# Mutating a minibinder against SpoVG

The starting design is a 79-residue minibinder with three strands and two helices, set against the putative septation protein SpoVG from Eubacteriales. The structures and binding effects described here are computed, not measured, and may be mistaken.

Target sequence: MAKAQTQAAKQAAPEKTAEQNPVNYDVRIFNAKSSGTQRATASVNINGAFAVRGVKVLESNKGLFVAMPQYKVGSEYKDICFPCTKESREQFNAAVMKAYEQTLSQTHTQAEAPTPQRTQTMSGQSM

Starting binder: GEYYVNLELELTERQKEALIELLKKHKAVRYNINEMYSEGDTSYYNFYFFIEDEDDAEELEEVEEKIERIIEELKEEEQ

Here is the predicted structure of the unmutated complex.
């Protein structure tokens, strides 16, 4: 004999939500310059999980552009990695350029945030 | 030092191959062609080319002039 147990109807999940997967780019800028052909080197951490090094900000005849790390095949250079959709390329490039511009605006009045100096005492010295 | 020319171009596959054949004839010129996205029978490219040695600047100028002619021919084909 099975005991029947009835419970309130379960909530259906009637709405469809598009999965939202925004990509986070954490950009660090190195050797930023306001002139010259190579304006900066960047590293980009994607979603806290994948790091790309060797990204460059370059000056061309039409202004600045972002170059990915690349390898050479004869006279052709090929990107080692790259954003592979229009949206991701625009977001990646914008993130790098924004970080570059912010770093330049900060170099005149602020050095990179100072690290507190820590004094190290050699072990074995006692008084 | 290095000197860069950067272009964004909408090309068919045939037009891309013609551009590559032009670039291959200029041994001092380096190039990177990166497809950004495709639309119909054309693709959009971020394309740059450069020289590593300033002594080769005339060769780069020659390539730029030839590229301008190719671009002008592309406009005529679209009519």
């Amino acid at each position: 004999m099975a005991k029947a147990q009835t419970q309130a109807a379960k909530q259906a999940a009637p709405e469809k939500t598009a999965e939202q997967n925004p990509v986070n780019y954490d950009v660090r800028i190195f050797n930023a310059k306001s002139s010259g052909t190579q304006r900066a080197t960047a590293s980009v951490n994607i979603n806290g999980a994948f790091a790309v090094r060797g990204v460059k900000v370059l000056e061309s005849n039409k202004g600045l552009f972002v170059a990915m790390p690349q390898y050479k095949v004869g006279s052709e250079y090929k990107d080692i990695c790259f954003p592979c959709t229009k949206e991701s390329r625009e977001q990646f490039n914008a993130a790098v350029m924004k970080a570059y511009e912010q770093t330049l605006s900060q170099t005149h009045t602020q050095a990179e945030a100072p690290t507190p100096q820590r004094t190290q005492t050699m072990s074995g010295q006692s008084m | 030092g290095e000197y860069y020319v950067n272009l964004e171009l909408e090309l068919t596959e045939r037009q891309k191959e013609a551009l590559i054949e032009l670039l291959k004839k200029h041994k001092a010129v380096r190039y990177n062609i990166n497809e950004m996205y495709s639309e119909g029978d054309t693709s959009y490219y971020n394309f740059y080319f450069f020289i590593e040695d300033e002594d080769d600047a005339e060769e780069l100028e020659e390539v730029e002039e030839k590229i301008e002619r190719i671009i002008e021919e592309l406009k005529e084909e679209e009519q």

The binder meets the target mainly through its sheet. In strand 1, Y4 lies against target T37, L58, S60 and F65 and pairs its backbone with target N61. In strand 2, Y31 pairs with the backbone of target S75 and Y77, while N32 hydrogen-bonds to target Q70 and D79. Strand 3 sets Y48 against target F65 and F50 against target Y77.

Each step mutates the best binder so far, called the parent sequence, and is compared with it.

## Step 1: Y4→V, Y31→D, N46→D, E52→K

Y4 and Y31 make the strand contacts just described. N46 in strand 3 grazes target R89, and loop residue E52 hydrogen-bonds to target Y77.

The variant ranks lower and is dropped. It has no reliable predicted placement, so its contacts are unknown, though losing the aromatic rings is a plausible cause.

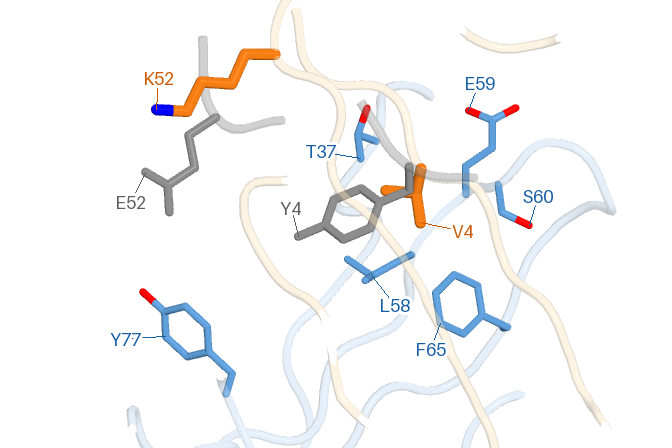
Y4→V and E52→K near target L58, F65 and Y77, with old side chains gray, new ones orange and target residues blue. Throughout, dashed lines are the polar contacts of just the one model drawn; the discussion ignores those that don't recur across predictions.

## Step 2: Y4→F, R30→E, N32→S, Y37→F

Besides Y4 and the hydrogen-bonding N32, this changes strand 2 residues R30, which rests on target Y77 near the positive target K72, and Y37, which touches target K86.

Computed binding goes down, and the parent sequence stays. Again the model cannot place the binder with confidence. Serine may be too short to replace N32, but no mutation is isolated.

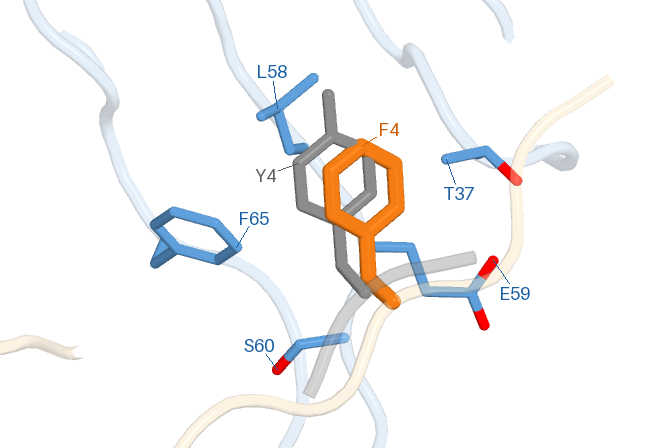
Y4→F beside target T37, L58, S60 and F65.

## Step 3: R30→K, M36→L

R30 sits by target Y77 and K72, and M36, further along strand 2, leans on target R89.

The pair comes out ahead in the prediction and becomes the parent sequence. K30 adds contact with target S75 while remaining near K72, L36 keeps the R89 contact, and binder E2 loses a backbone hydrogen bond to target T37. The gain may reflect a better fit, since the charges are unchanged.

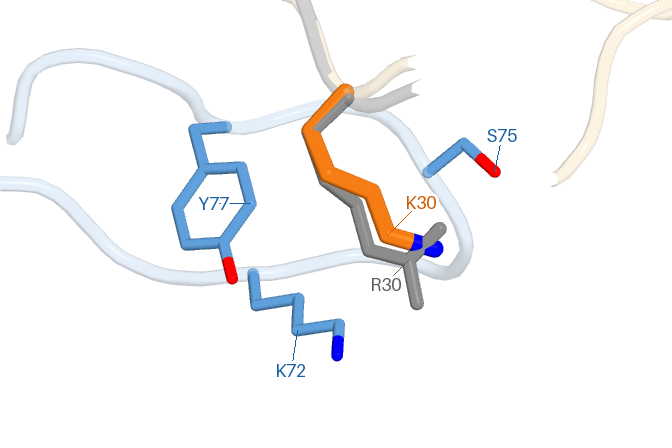
R30→K with target K72, S75 and Y77.

## Step 4: N6→H, F50→W

N6 in strand 1 touches target F65 and makes a backbone hydrogen bond to target N61. F50 lies against target Y77.

This is predicted to be helpful, and both mutations are kept. H6 retains F65 without the N61 bond, and W50 stays on Y77. Binder N46 now bonds to target R89 and E2 regains T37, while K30 leaves target K72 and S75 and Y31 loses its S75 backbone pairing. The added ring surface probably covers the target's aromatics better.

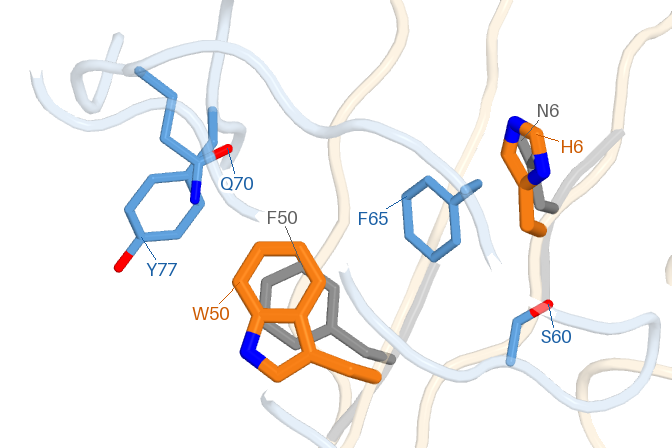
N6→H and F50→W with target S60, F65, Q70 and Y77.

## Step 5: N32→Q, N34→H

Both strand 2 asparagines hydrogen-bond to target D79. N32 also reaches target Q70 and Y77, and N34 touches target F82.

The variant ranks far lower and is discarded. No trustworthy pose emerges. Hydrogen bonds depend on distance and angle, so larger side chains may not fit this polar patch.

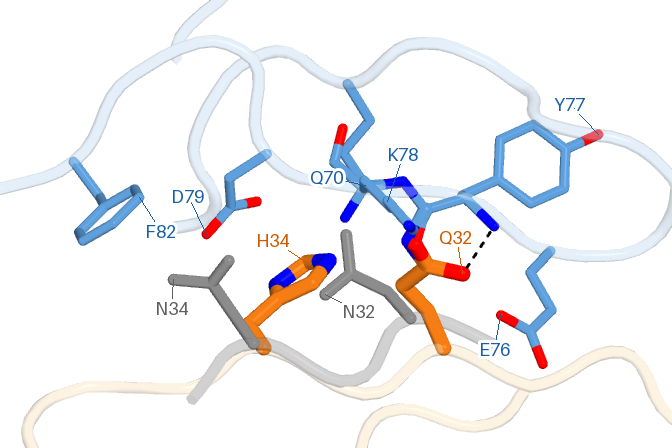
N32→Q and N34→H around target Q70, Y77, D79 and F82.

## Step 6: E35→K, L36→N

In strand 2, E35 only brushes target F82, while L36 rests against target R89.

The change is predicted to be harmless but brings no clear gain, so the parent sequence stands. K35 and N36 keep the same contacts. Tolerating a charge reversal and a polar replacement suggests that this spot is undemanding.

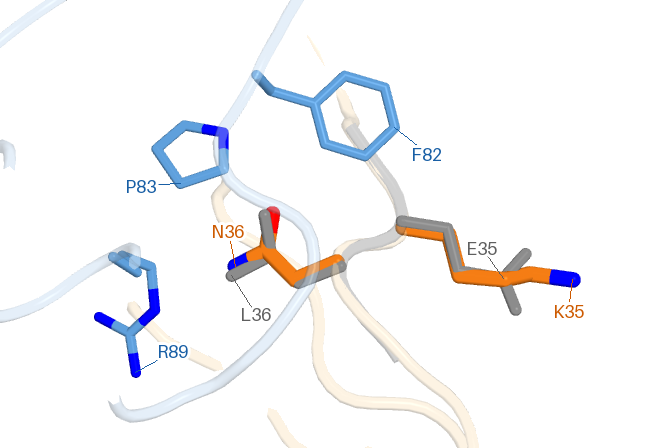
E35→K and L36→N near target F82, P83 and R89, with the old binder laid onto the new pose.

## Step 7: K24→G, K30→L, I33→G, E64→D

K24 in helix 1 grazes target S75. K30 touches target Y77, and I33 skims target E76 to K78. E64 in helix 2 hydrogen-bonds to target N61.

Computed binding falls sharply, and nothing is kept. D64 holds its bond, but the glycines make no lasting contact and L30 leaves Y77. Binder Y31 loses its Y77 backbone pairing, and N32 its bond to target Q70. Glycine tends to destabilize helices and strands, which could explain the loosened interface.

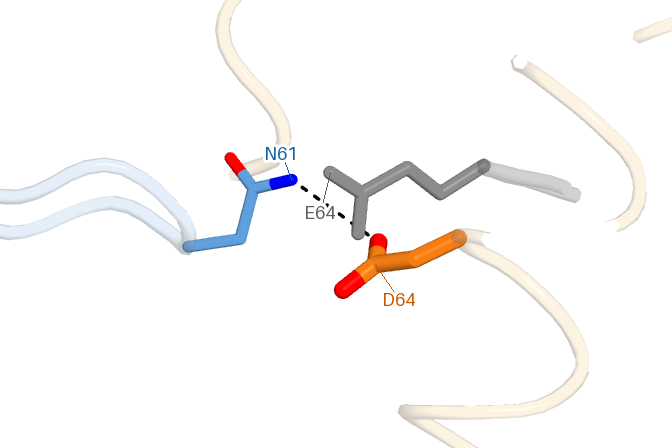
E64→D beside target N61, with the old binder laid onto the new pose.

## Step 8: L7→M, I20→K, K30→R, Y31→F

L7 in strand 1 grazes target K62, and I20 in helix 1 grazes target E76. K30 touches target Y77. Y31 hydrogen-bonds to target S75, lies over S75 and E76, and pairs with the Y77 backbone.

The set ranks higher and becomes the parent sequence. K20 forms a salt bridge with target E76, F31 pairs with the backbone of both S75 and Y77, and binder N32 bonds to the Y77 backbone. M7 still grazes K62, and the restored R30 is back near target K72. The salt bridge and fuller strand pairing are likely contributors, and the hydroxyl at 31 looks dispensable.

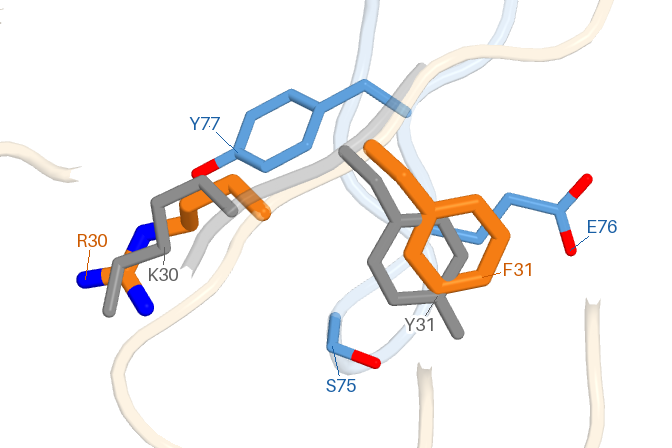
Y31→F and K30→R along target S75, E76 and Y77.

## Step 9: E2→P, L11→I, K24→R, L74→I

Loop residue E2 hydrogen-bonds to target Q38 and, through backbone, to T37. K24 brushes target S75. L11 in strand 1 and L74 in helix 2 have no regular target partner.

Computed binding goes up, and all four carry forward. P2 keeps only the T37 bond, the isoleucines stay off the interface, and R24 joins K20 in a salt bridge to target E76. Arginine's longer reach to that acid may be what helps.

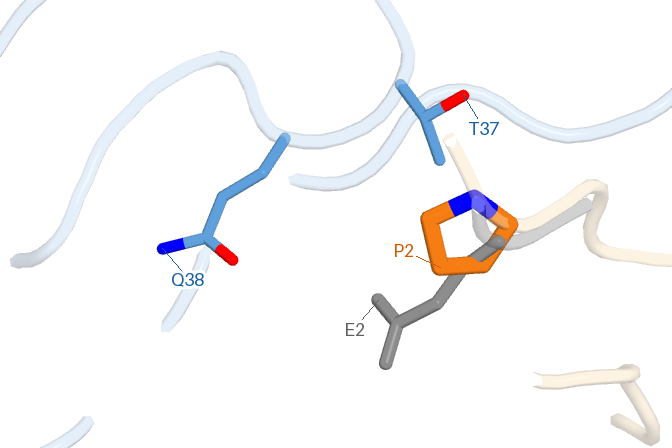
E2→P next to target T37 and Q38.

## Step 10: L19→I, E76→K

Neither L19 in helix 1 nor the binder's own E76 in helix 2 makes sustained contact with the target.

The variant comes out behind in the prediction and is dropped. The new residues also stay clear, while binder H6 and E64 gain bonds to target K62. The contacts do not explain the decline.

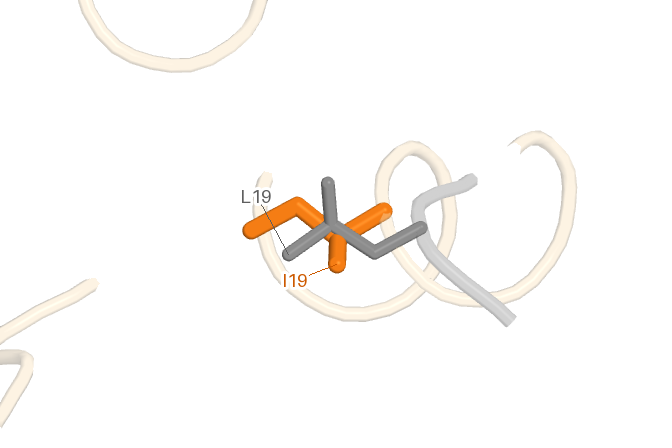
L19→I, with no target residue close enough to draw.

## Step 11: Y4→W, Y48→F

Y4 covers target T37, L58, S60 and F65. Y48 also touches F65 and hydrogen-bonds to target Q70.

These mutations are predicted to be harmful, so both tyrosines stay. W4 keeps the old contacts and adds target E59, but F48 has no hydroxyl to offer Q70. That lost bond is a likely cost, although tryptophan could also fit less well.

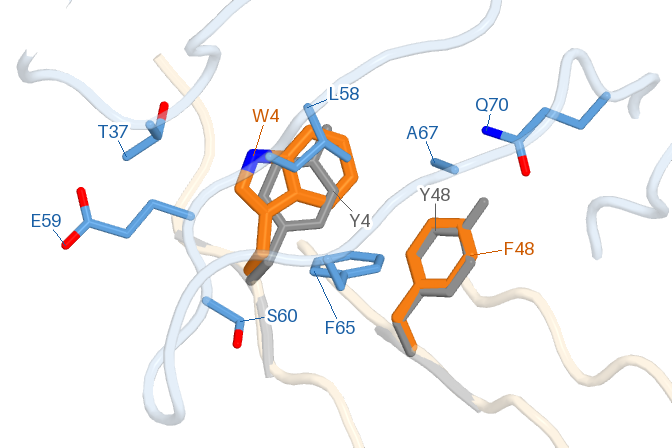
Y4→W and Y48→F with target L58, E59, F65 and Q70.

## Step 12: E8→R, R24→Q, V29→I, F31→L

In the parent sequence, E8 in strand 1 forms a salt bridge with target R89, as R24 does with target E76. Loop residue V29 grazes target S75, and F31 lies along target S75 to Y77.

The variant ranks much lower and is set aside. R8, Q24 and I29 lose steady contact, and L31 keeps only the Y77 backbone pairing. New backbone bonds from binder I33 and N34 apparently cannot offset the lost salt bridges and ring. Arginine at 8 may also be repelled by R89.

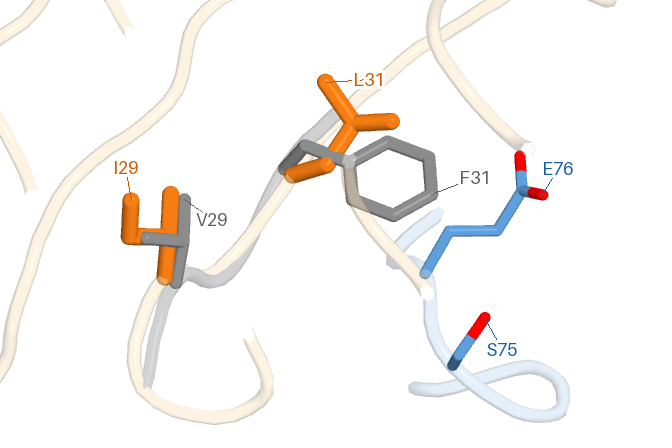
F31→L and V29→I beside target S75 and E76.

## Step 13: H6→Y, R30→E

H6 touches target F65 and, in the current model, has a backbone bond to target N61. R30 rests on target Y77, close to the like charge of K72.

Computed binding goes down, leaving the parent sequence in place. E30 does form a salt bridge with K72, but Y6 loses the N61 bond, binder R24 loses target E76, and F31 and N32 lose bonds to the target backbone. Fixing a local charge mismatch seems not to pay when neighboring contacts give way, though either mutation could be responsible.

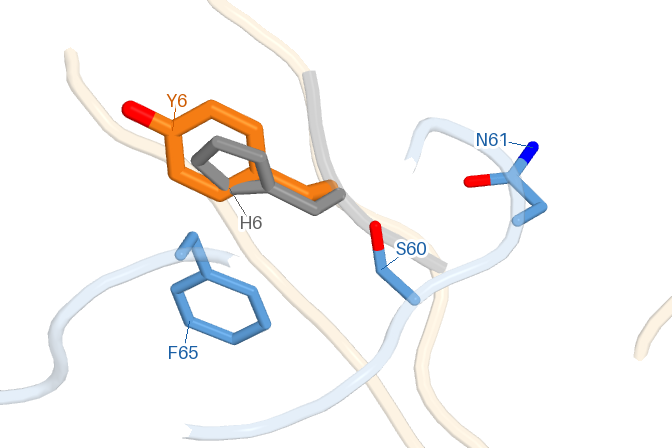
H6→Y with target S60, N61 and F65.

## Step 14: N32→S, I33→L

N32 bonds to target Q70, D79 and the backbone of Y77, and also lies against Y77. I33 skims target E76 and Y77.

The pair ranks lower and is not kept. L33 behaves like isoleucine, but S32 loses D79 and the close fit against Y77, and binder E64 loses target N61. Together with step 5, this suggests that asparagine has the length this site needs.

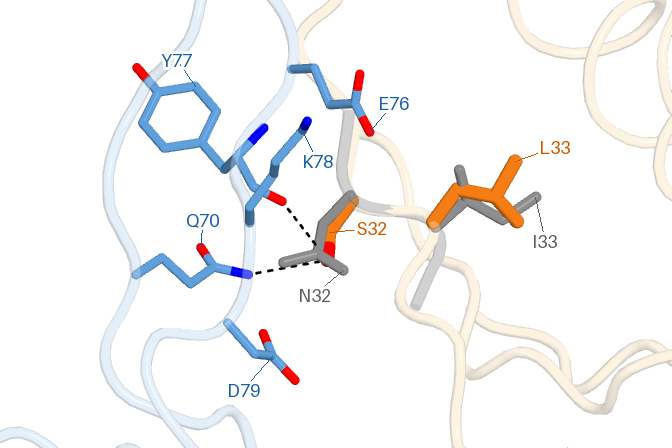
N32→S and I33→L near target Q70, Y77 and D79.

## Step 15: R30→T, Y48→N

R30 touches target Y77 near K72, and Y48 links target F65 and Q70.

The variant comes out far behind in the prediction and is discarded. T30 keeps Y77 and avoids the like charge, but N48 hardly reaches F65 and misses Q70. Binder N34 and N46 also lose target F82 and R89, respectively. Compared with step 11, removing the ring as well as the hydroxyl at 48 plausibly deepens the loss.

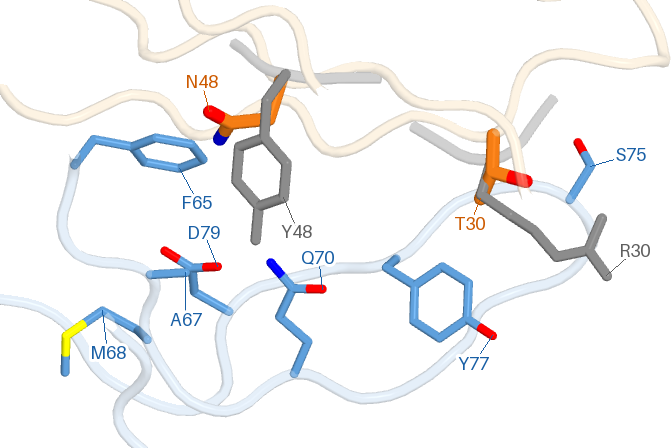
Y48→N and R30→T with target F65, Q70 and Y77.

## Step 16: K20→Y, N46→R

K20 forms a salt bridge with target E76, and N46 hydrogen-bonds to target R89.

This is predicted to be strongly harmful, and neither mutation is kept. Y20 touches and hydrogen-bonds to E76 without a charge. R46 trades R89 for a salt bridge with target D79, and binder N34 loses target F82. The bulky arginine may disturb the asparagines around D79, adding to the cost of losing the lysine.

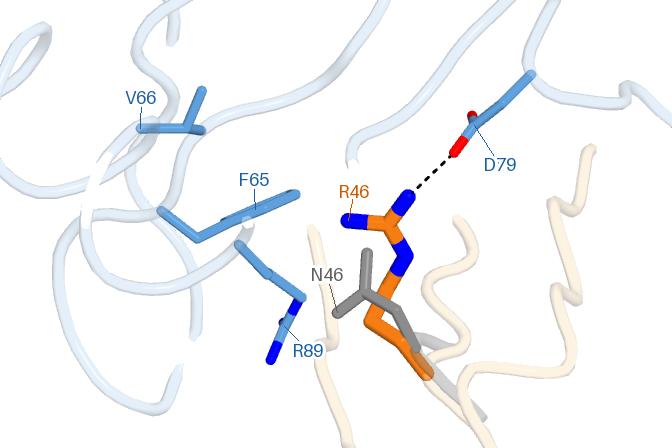
N46→R among target F65, D79 and R89.

## Step 17: P2→G, Y3→F, Y4→S, E8→D

P2 has a backbone bond to target T37, and loop residue Y3 brushes target N61. Y4 covers the patch around target L58 and F65, and E8 pairs with target R89.

Computed binding drops steeply, so the parent sequence stays. G2, F3 and D8 make no persistent contact, and S4 only skims target E59 to N61. Binder V5 loses N61, and Y48 loses target Q70. Serine probably leaves the hydrophobic patch uncovered, and aspartate seems too short for R89.

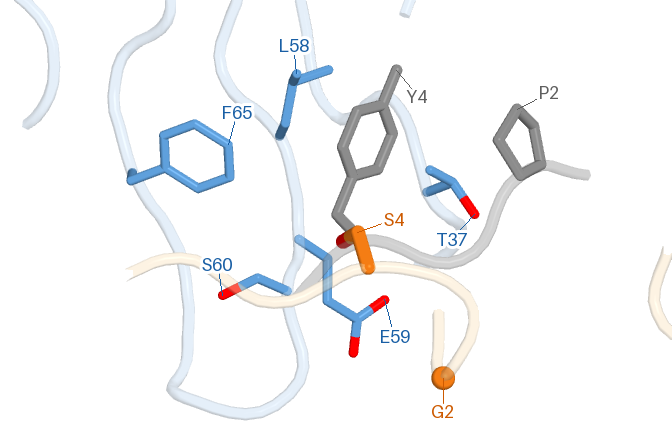
Y4→S and P2→G beside target T37, L58, S60 and F65.

## The resulting design

The best design is the one from step 9. It ranks far higher than the start and has a confidently predicted interface. It carries E2→P, N6→H, L7→M, L11→I, I20→K, K24→R, Y31→F, M36→L, F50→W and L74→I.

Final binder: GPYYVHMELEITERQKEALKELLRKHKAVRFNINELYSEGDTSYYNFYFWIEDEDDAEELEEVEEKIERIIEEIKEEEQ

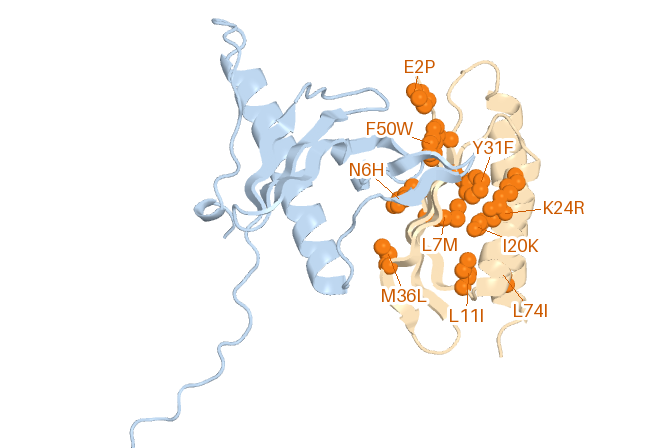
The final complex, with the target pale blue, the binder pale orange and side chains that differ from the start as orange spheres.

## What this target wants

Mutations always came in groups, so preferences at single positions are inferences. The predictions favor backbone pairing from binder position 4 to target N61 and from 31 to target S75 and Y77, supported by aromatic side chains. Y4, H6 and Y48 surround target F65, with the Y48 hydroxyl reaching Q70, while F31 lies over target S75 and E76 and W50 meets Y77.

For the polar contacts, they favor asparagines at binder 32 and 34 by target D79 and at 46 by R89, positive K20 and R24 facing target E76, and glutamate at 8 facing target R89. Binder 30 does well with arginine or lysine despite target K72 nearby, and 35 and 36 look tolerant.

The predictions argue against shrinking the interface aromatics, resizing those asparagines, putting glycine in helices or strands, and gaining a new salt bridge at the expense of established contacts.